Interviewer: What chemical problem does this site on TsaE, the tRNA threonylcarbamoyladenosine biosynthesis protein from Eubacteriales, pose?

Designer: A binder must satisfy the backbone hydrogen-bonding groups of an exposed strand while fitting a proline-rich loop and a partly acidic helix. All structures and outcomes here are unverified model predictions, not measurements.

Interviewer: The target sequence is: MQVVNKEAMNDLGMRLAKKLTSGDTVLLTGQMGAGKSELARGIARGLGYAGPIPSPTFTILNQYEGGREKLYHFDWYRIDDVEELYASGLDEVIGYDGITLIEWHQRAPELCPEDALEVVITVKDNDVRVVELISRGNFRSVCLEEL

The starting 74-residue minibinder, our initial parent sequence, is: MPPFGEFRRASGKVGSLVRIYVAIVRDREEAERIAEEVREFFRKYPNYEVVIRIDESYSGRRFYAVIADVRPRQ

The two are predicted to dock like this:
Amino acid sequence: MQVVNKEAMNDLGMRLAKKLTSGDTVLLTGQMGAGKSELARGIARGLGYAGPIPSPTFTILNQYEGGREKLYHFDWYRIDDVEELYASGLDEVIGYDGITLIEWHQRAPELCPEDALEVVITVKDNDVRVVELISRGNFRSVCLEEL
Amino acid sequence: MPPFGEFRRASGKVGSLVRIYVAIVRDREEAERIAEEVREFFRKYPNYEVVIRIDESYSGRRFYAVIADVRPRQ
Repeated sequence: MQVVNKEAMNDLGMRLAKKLTSGDTVLLTGQMGAGKSELARGIARGLGYAGPIPSPTFTILNQYEGGREKLYHFDWYRIDDVEELYASGLDEVIGYDGITLIEWHQRAPELCPEDALEVVITVKDNDVRVVELISRGNFRSVCLEEL
Repeated sequence: MPPFGEFRRASGKVGSLVRIYVAIVRDREEAERIAEEVREFFRKYPNYEVVIRIDESYSGRRFYAVIADVRPRQ
């Protein structure tokens, strides 16, 4: 599908949130600036989290509590050593009691479940994005026409 | 425990806590530098209540997590 601006990416995230539930993992794939964080903000909004919360760039995890589902938003851009995640126990939330979003998941593929929804965001000419939804492993199919 | 019990009921939409794990490092002094950068970042957002701390973790090695708990101000 084509996504023409930042608001459309956020709206897609909000609609996607309606199809997600606790235990689900979403892998966000795309270059820096592709729209991964905007999609994640849309998902948070769809789970009932009030407007964007200011966050420093390249944090490890933003953990949201109090909405429809717990939301664990990882960004592994700065991860040098996966032991940082193990030492803090943050890897243990993946697939457990909330929805997990992982940006830069390629930094630690061994921590990613086989069953996951992958969202691939490709930047095209003039800032148009193409978004592909890929069910990895046994992750349930997502109907694109309903998004 | 409900987040911010009484004011959450009064506001209707306030009650979400975002816990931000900003960094996990091996050096206490580095963690303190990052915490100060995080304080400076949040000075631009006075409409948010922010509590910043450094937690220690012991898993074969000592690690320091810089954590910010963020919520809208009443």

Would you expect F42→A/F63→H to help this binder engage the target?

Designer: No, predicted engagement is about the same, so the parent stays. Binder A42 loses phenylalanine's contacts with target P54 and P56, and H63 keeps target A87 but not E83 or E84. The pose shifts, and new contacts from binder L17 and V18 may compensate.

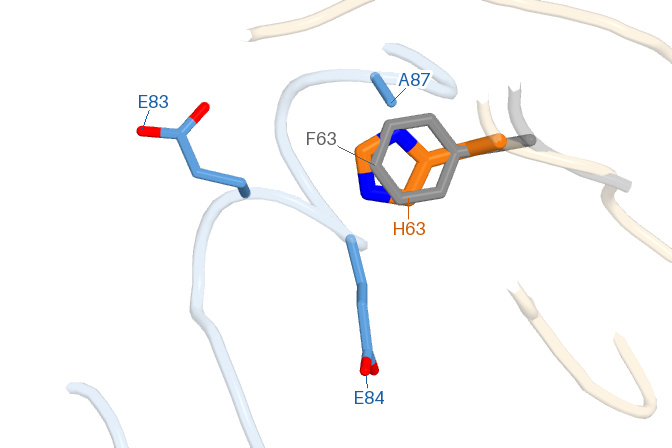
Binder F63→H beside target E83, E84 and A87, with the old side chain gray, the new orange and target residues blue. Dashes in these pictures mark polar contacts in a single prediction; the discussion ignores those that don't recur across predictions.

Interviewer: Might R19→Q/I24→L/Y45→Q/F63→Y bind more poorly?

Designer: Yes, poorer binding is expected. Binder Q19 adds a hydrogen bond to target Q63 and L24 reaches target S88, but position 63 loses the target's E83 and E84. No single substitution can be blamed.

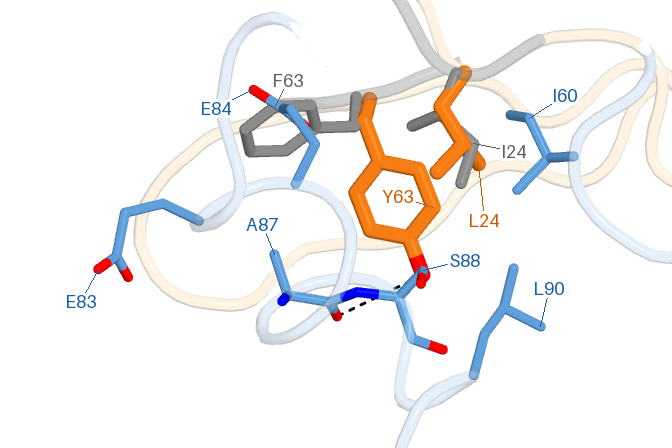
Binder I24→L/F63→Y near target I60, E83, E84 and A87.

Interviewer: I only have budget for improvements. Does Y21→R/V70→M qualify?

Designer: It doesn't; predicted binding falls sharply, with no reliable placement. In the parent, Y21 pairs its backbone with target I60 and L61 and lies against L61 and L90, while V70 touches target I53. Arginine's charge may suit those leucines poorly.

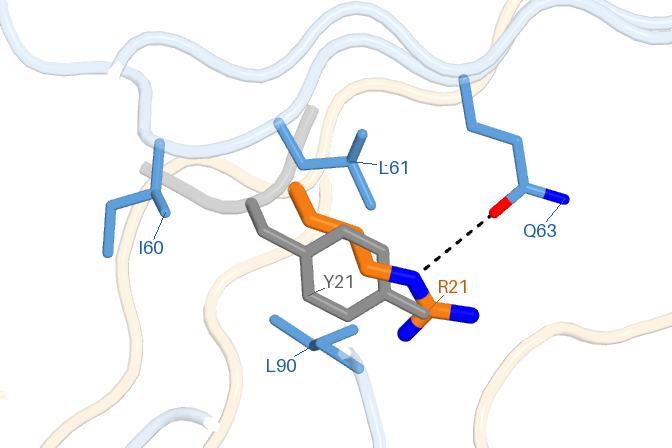
Binder Y21→R near target I60, L61 and L90.

Interviewer: Does R19→L/A23→I outperform the parent sequence?

Designer: No, it is predicted to underperform badly. Both first-strand substitutions find packing, L19 on target P54, N62 and Y64, and I23 on target F58 and T59. But the binder moves, losing backbone bonds to target Q63 and E65, which probably costs more.

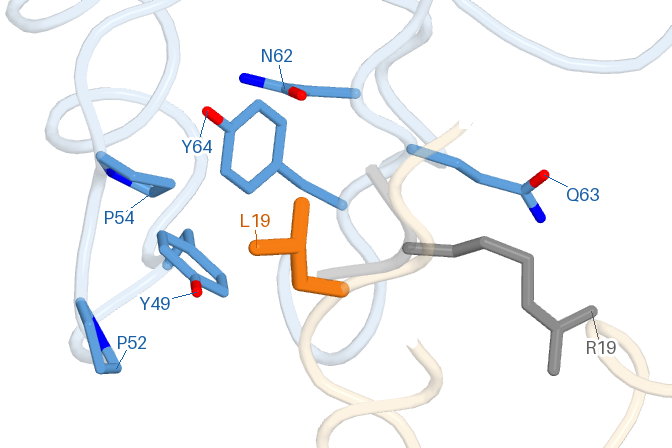
Binder R19→L with target P54, N62, Q63 and Y64.

Interviewer: Is F63→Y/V70→I an upgrade or a downgrade?

Designer: A predicted upgrade, and it becomes the parent. Both sit on the binder's third strand. Y63 retains target E83, E84 and A87, while I70, one carbon larger, covers target P54 as well as I53, though binder Y48 leaves I53. Either substitution could be responsible.

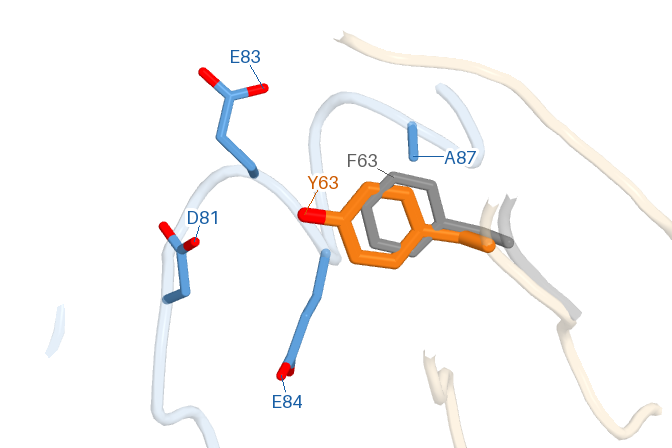
Binder F63→Y beside target E83, E84 and A87.

Interviewer: Would you expect P3→N/F4→Y/I20→L/Y45→E to help?

Designer: No, it should hinder engagement. Binder Y45 rests on target P54, whereas E45 makes no lasting contact, plausibly because a carboxylate covers proline poorly. L20 trades target S55 for P54, binder position 4 leaves target E65, and the pose shifts.

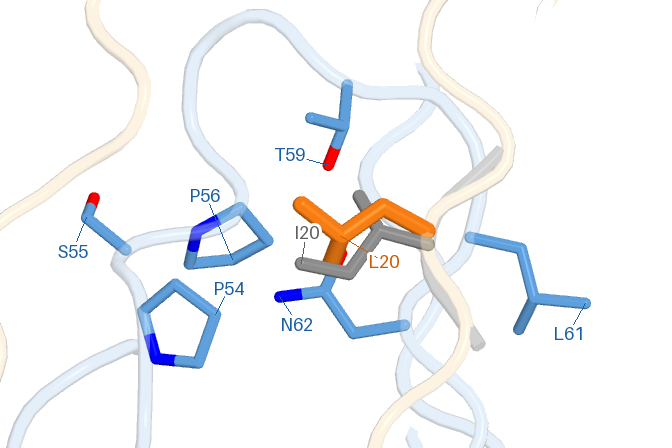
Binder I20→L among target P54, S55, T59 and N62.

Interviewer: Might R19→L/I24→L bind more poorly?

Designer: Yes, much poorer binding is expected. Binder L19 keeps its backbone bond to target Q63, but L24 swaps target E84 for S88 and the binder slips off target S55. Both substitutions remove features that favor a strand: isoleucine's branching near the backbone, and perhaps arginine's place on a polar face.

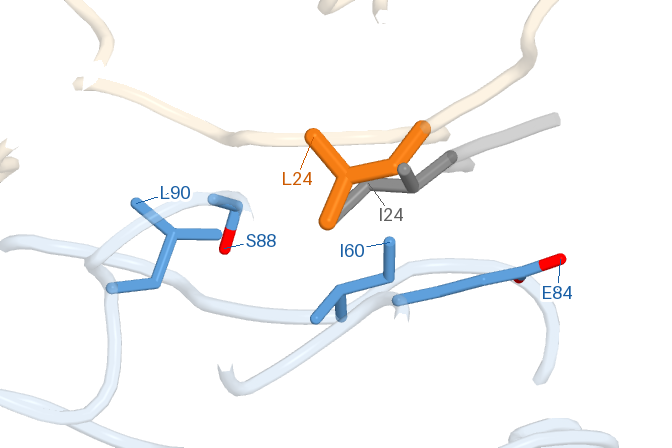
Binder I24→L near target I60, E84 and S88.

Interviewer: Does Y21→R/I70→L earn a place in my budget?

Designer: It doesn't; predicted binding drops steeply. Binder R21 preserves the backbone pairing but loses side-chain packing on target L61, and L70 only grazes target I53 and P54. Two hydrophobic contacts seem to weaken together.

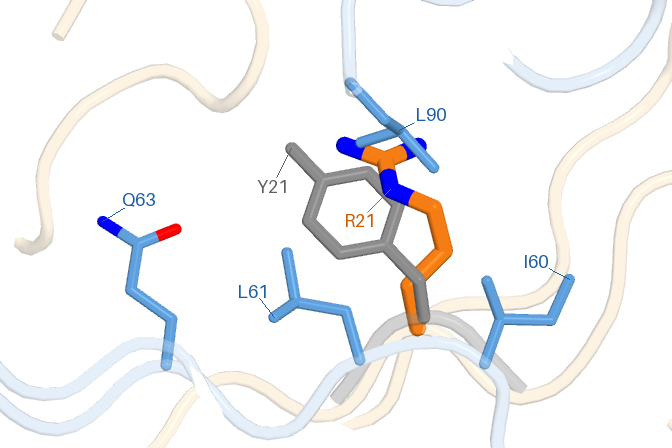
Binder Y21→R beside target L61 and L90.

Interviewer: Does Y21→W/A65→K outperform the parent?

Designer: No, it falls far behind in the prediction. Binder W21 keeps tyrosine's contacts and K65 reaches target S88, yet binder S57 loses its hydrogen bond to target A87, and Y63 leaves target E84. Added bulk may push the target helix away.

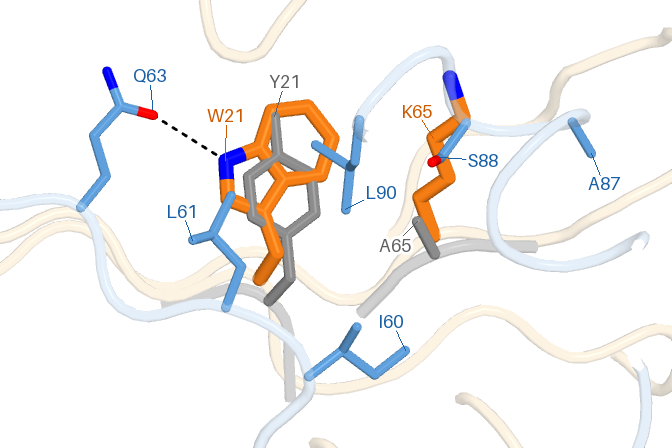
Binder Y21→W/A65→K near target L61, A87, S88 and L90.

Interviewer: Is G15→I/S16→Q/V18→Y/I20→D an upgrade or a downgrade?

Designer: A large predicted downgrade, without a dependable pose. In the parent, loop positions 15 and 16 only brush the target, but V18 sits against target I53 and Y64, and I20 against target S55, T59 and N62. Crowding one site and burying charge in the other could explain it.

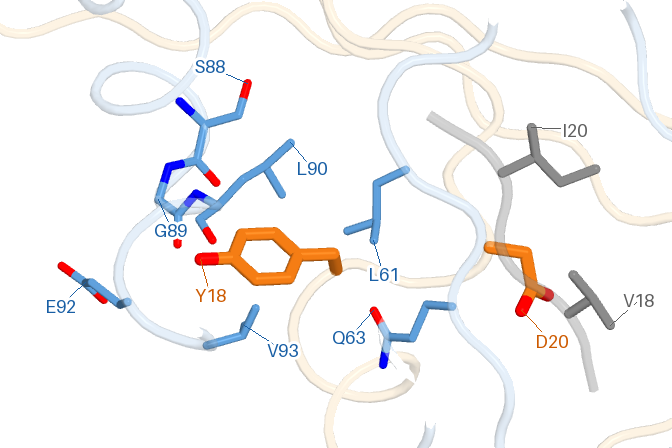
Binder V18→Y/I20→D, laid onto the parent's pose, with target L61, Q63 and L90.

Interviewer: Would you expect R26→Y/F42→Y to help?

Designer: No, it should hinder binding. Binder Y42 keeps phenylalanine's proline contacts and hydrogen-bonds to the backbone of target P54, while Y26 skims target E83 and E84. Binder S57 loses its bond to target A87, but Y63 gains one, so the contacts give no clear explanation.

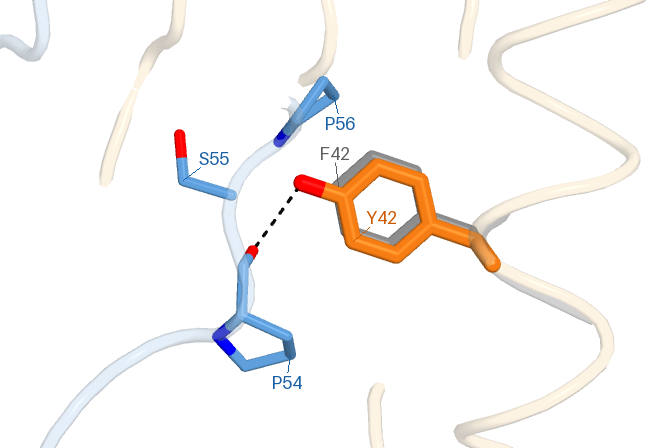
Binder F42→Y beside target P54, S55 and P56.

Interviewer: Might V18→S/R26→Y bind more poorly?

Designer: Yes, far poorer binding is expected, with no trustworthy pose. R26 has no stable target contact in the parent, so I suspect binder position 18: small, polar serine would cover target I53 and Y64 less well than valine.

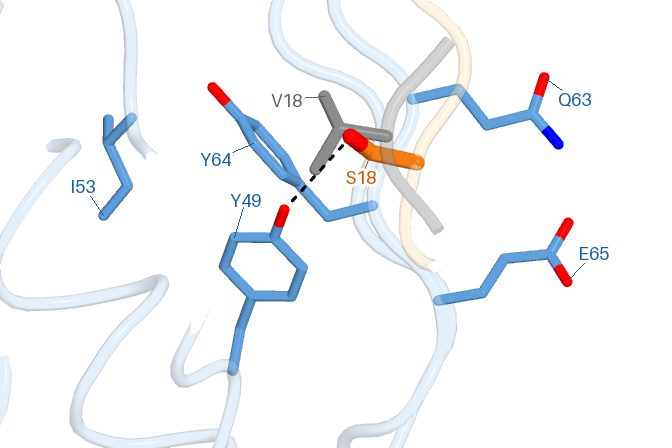
Binder V18→S near target I53 and Y64.

Interviewer: Does I20→G/I24→T qualify for my budget?

Designer: It doesn't; predicted binding goes down heavily. Binder G20 has no side chain to fill the space by target S55, T59 and N62, and T24 keeps target E84 but loses I60. Glycine probably also loosens the pairing strand.

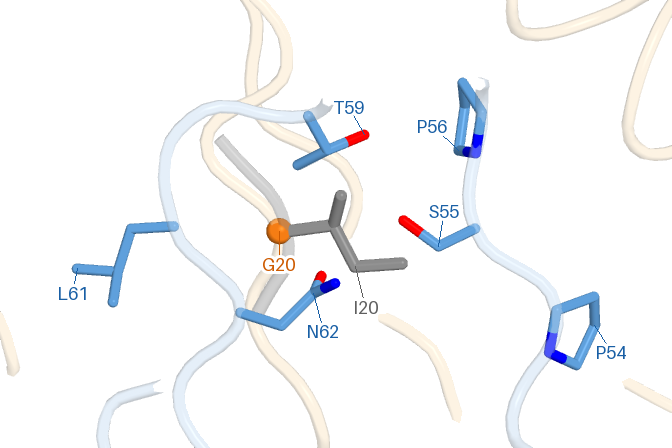
Binder I20→G near target S55, T59 and N62.

Interviewer: Does I20→M/Y45→L outperform the parent?

Designer: No, it is modelled to underperform. Binder M20 keeps isoleucine's contacts and adds target I53, and L45 still touches target P54, although binder F42 loses P54. Methionine's flexibility or the missing aromatic ring may outweigh the extra reach.

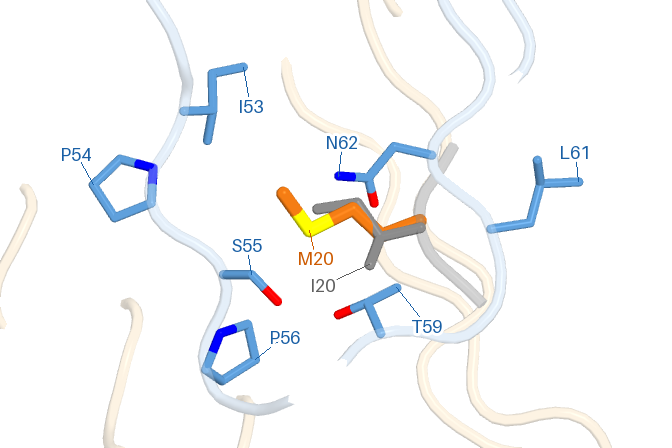
Binder I20→M among target I53, S55, T59 and N62.

Interviewer: Is F7→V/A10→P/S16→D/L17→M an upgrade or a downgrade?

Designer: An upgrade in the prediction, and it becomes the parent. Binder positions 7 and 10 have no lasting target contact, D16 grazes target E65, and M17 retains leucine's backbone bond to it. Binder V18 gains target N62, but the contacts explain little.

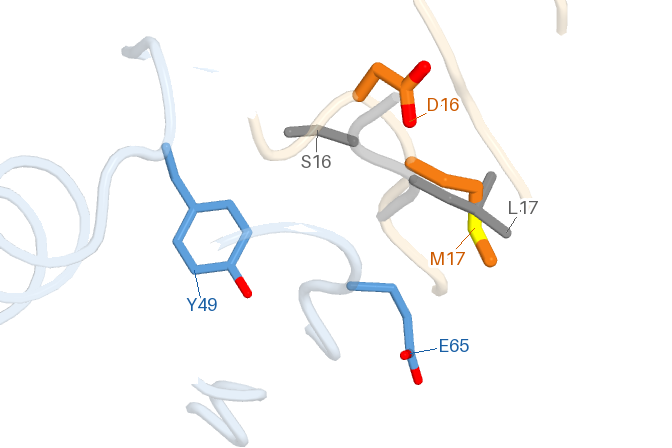
Binder S16→D/L17→M beside target Y49 and E65.

Interviewer: Would you expect M17→R/I24→S/F41→L/Y48→W to help?

Designer: No, it should hinder engagement severely. Binder S24 loses target I60, and L41 touches target F58 instead of the P54, S55 and P56 that phenylalanine covers. New hydrogen bonds around binder R17, and W48 reaching target P52, apparently cannot compensate.

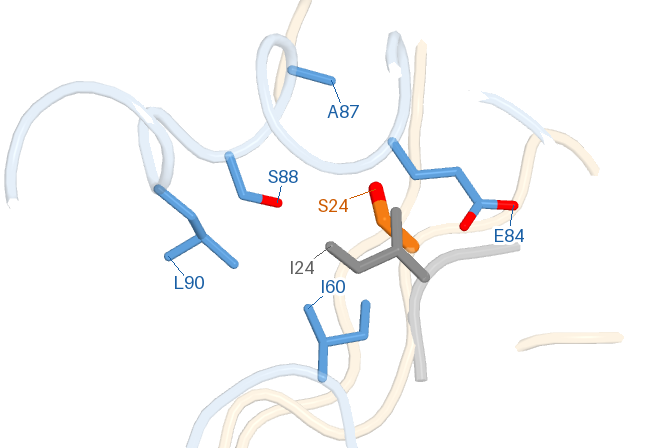
Binder I24→S near target I60 and E84.

Interviewer: Might Y48→L/S57→A bind more poorly?

Designer: Yes, weaker binding is expected. On the binder's second strand, L48 still touches target P54, but A57 lacks the hydroxyl that bonds to the backbone of target A87. That may matter, as may binder I70 losing target P54.

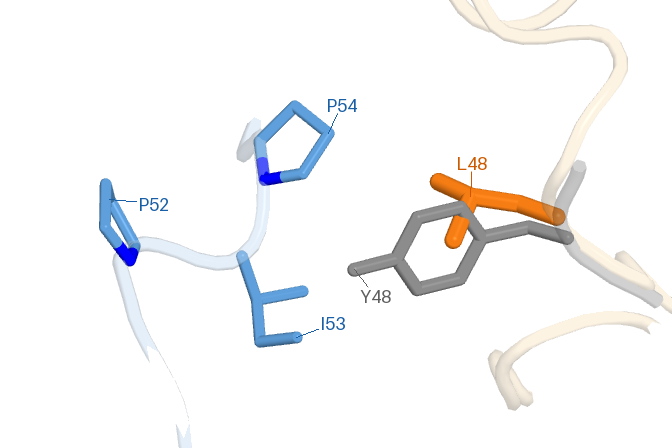
Binder Y48→L beside target P52, I53 and P54.

Interviewer: Does V18→F/I20→L/A23→R/F42→L qualify for my budget?

Designer: It doesn't; predicted binding is far lower. Binder F18 trades target N62 for P54, L20 loses target T59, and L42 loses target P56. Binder R23 also approaches target R78, where like charges probably repel.

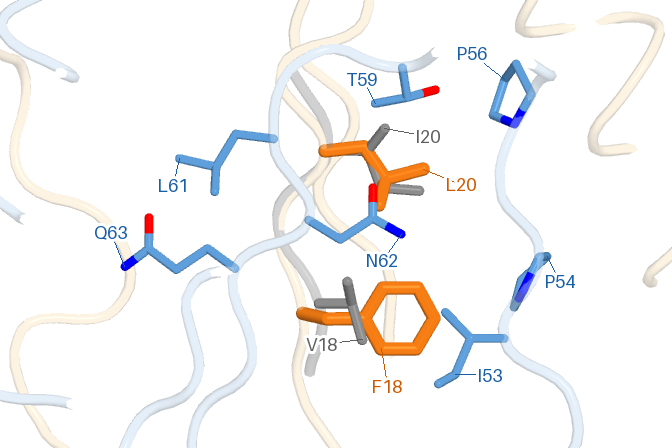
Binder V18→F/I20→L among target I53, P54, T59 and N62.

Interviewer: Which design comes out best overall?

Designer: The one carrying F7→V/A10→P/S16→D/L17→M/F63→Y/V70→I. It has a confidently modelled interface and is predicted to bind far better than the start.

Its sequence is: MPPFGEVRRPSGKVGDMVRIYVAIVRDREEAERIAEEVREFFRKYPNYEVVIRIDESYSGRRYYAVIADIRPRQ

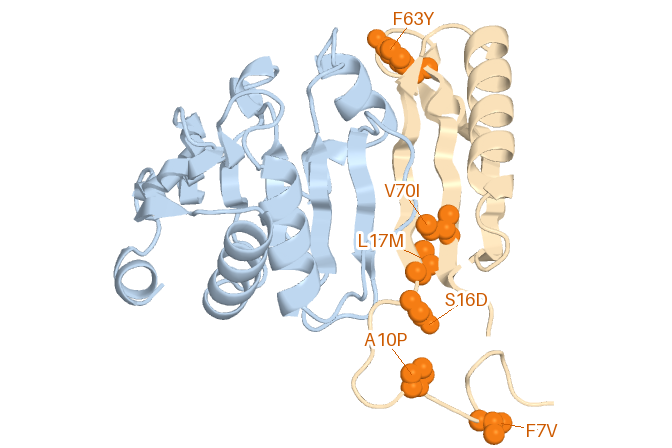
The final complex, with the target pale blue, the binder pale orange and side chains differing from the start as orange spheres.

Interviewer: So what does this target want from a binder?

Designer: The predictions favor a strand whose positions 17, 19 and 21 pair with the backbone of target E65, Q63, L61 and I60. Along it, they favor compact, branched V18, I20 and I24, with Y21 against the target's leucines. Binder aromatics at 41, 42, 45 and 48, together with I70, cover the target's proline-rich loop, while S57's hydroxyl and Y63's ring meet its helix.

Substitutions come in groups at every step, so individual preferences remain inferences. Still, the predictions argue against shrinking, enlarging or charging the packing residues at binder 18, 20 and 21, against leucine at 19, and against added contacts that displace the paired strand.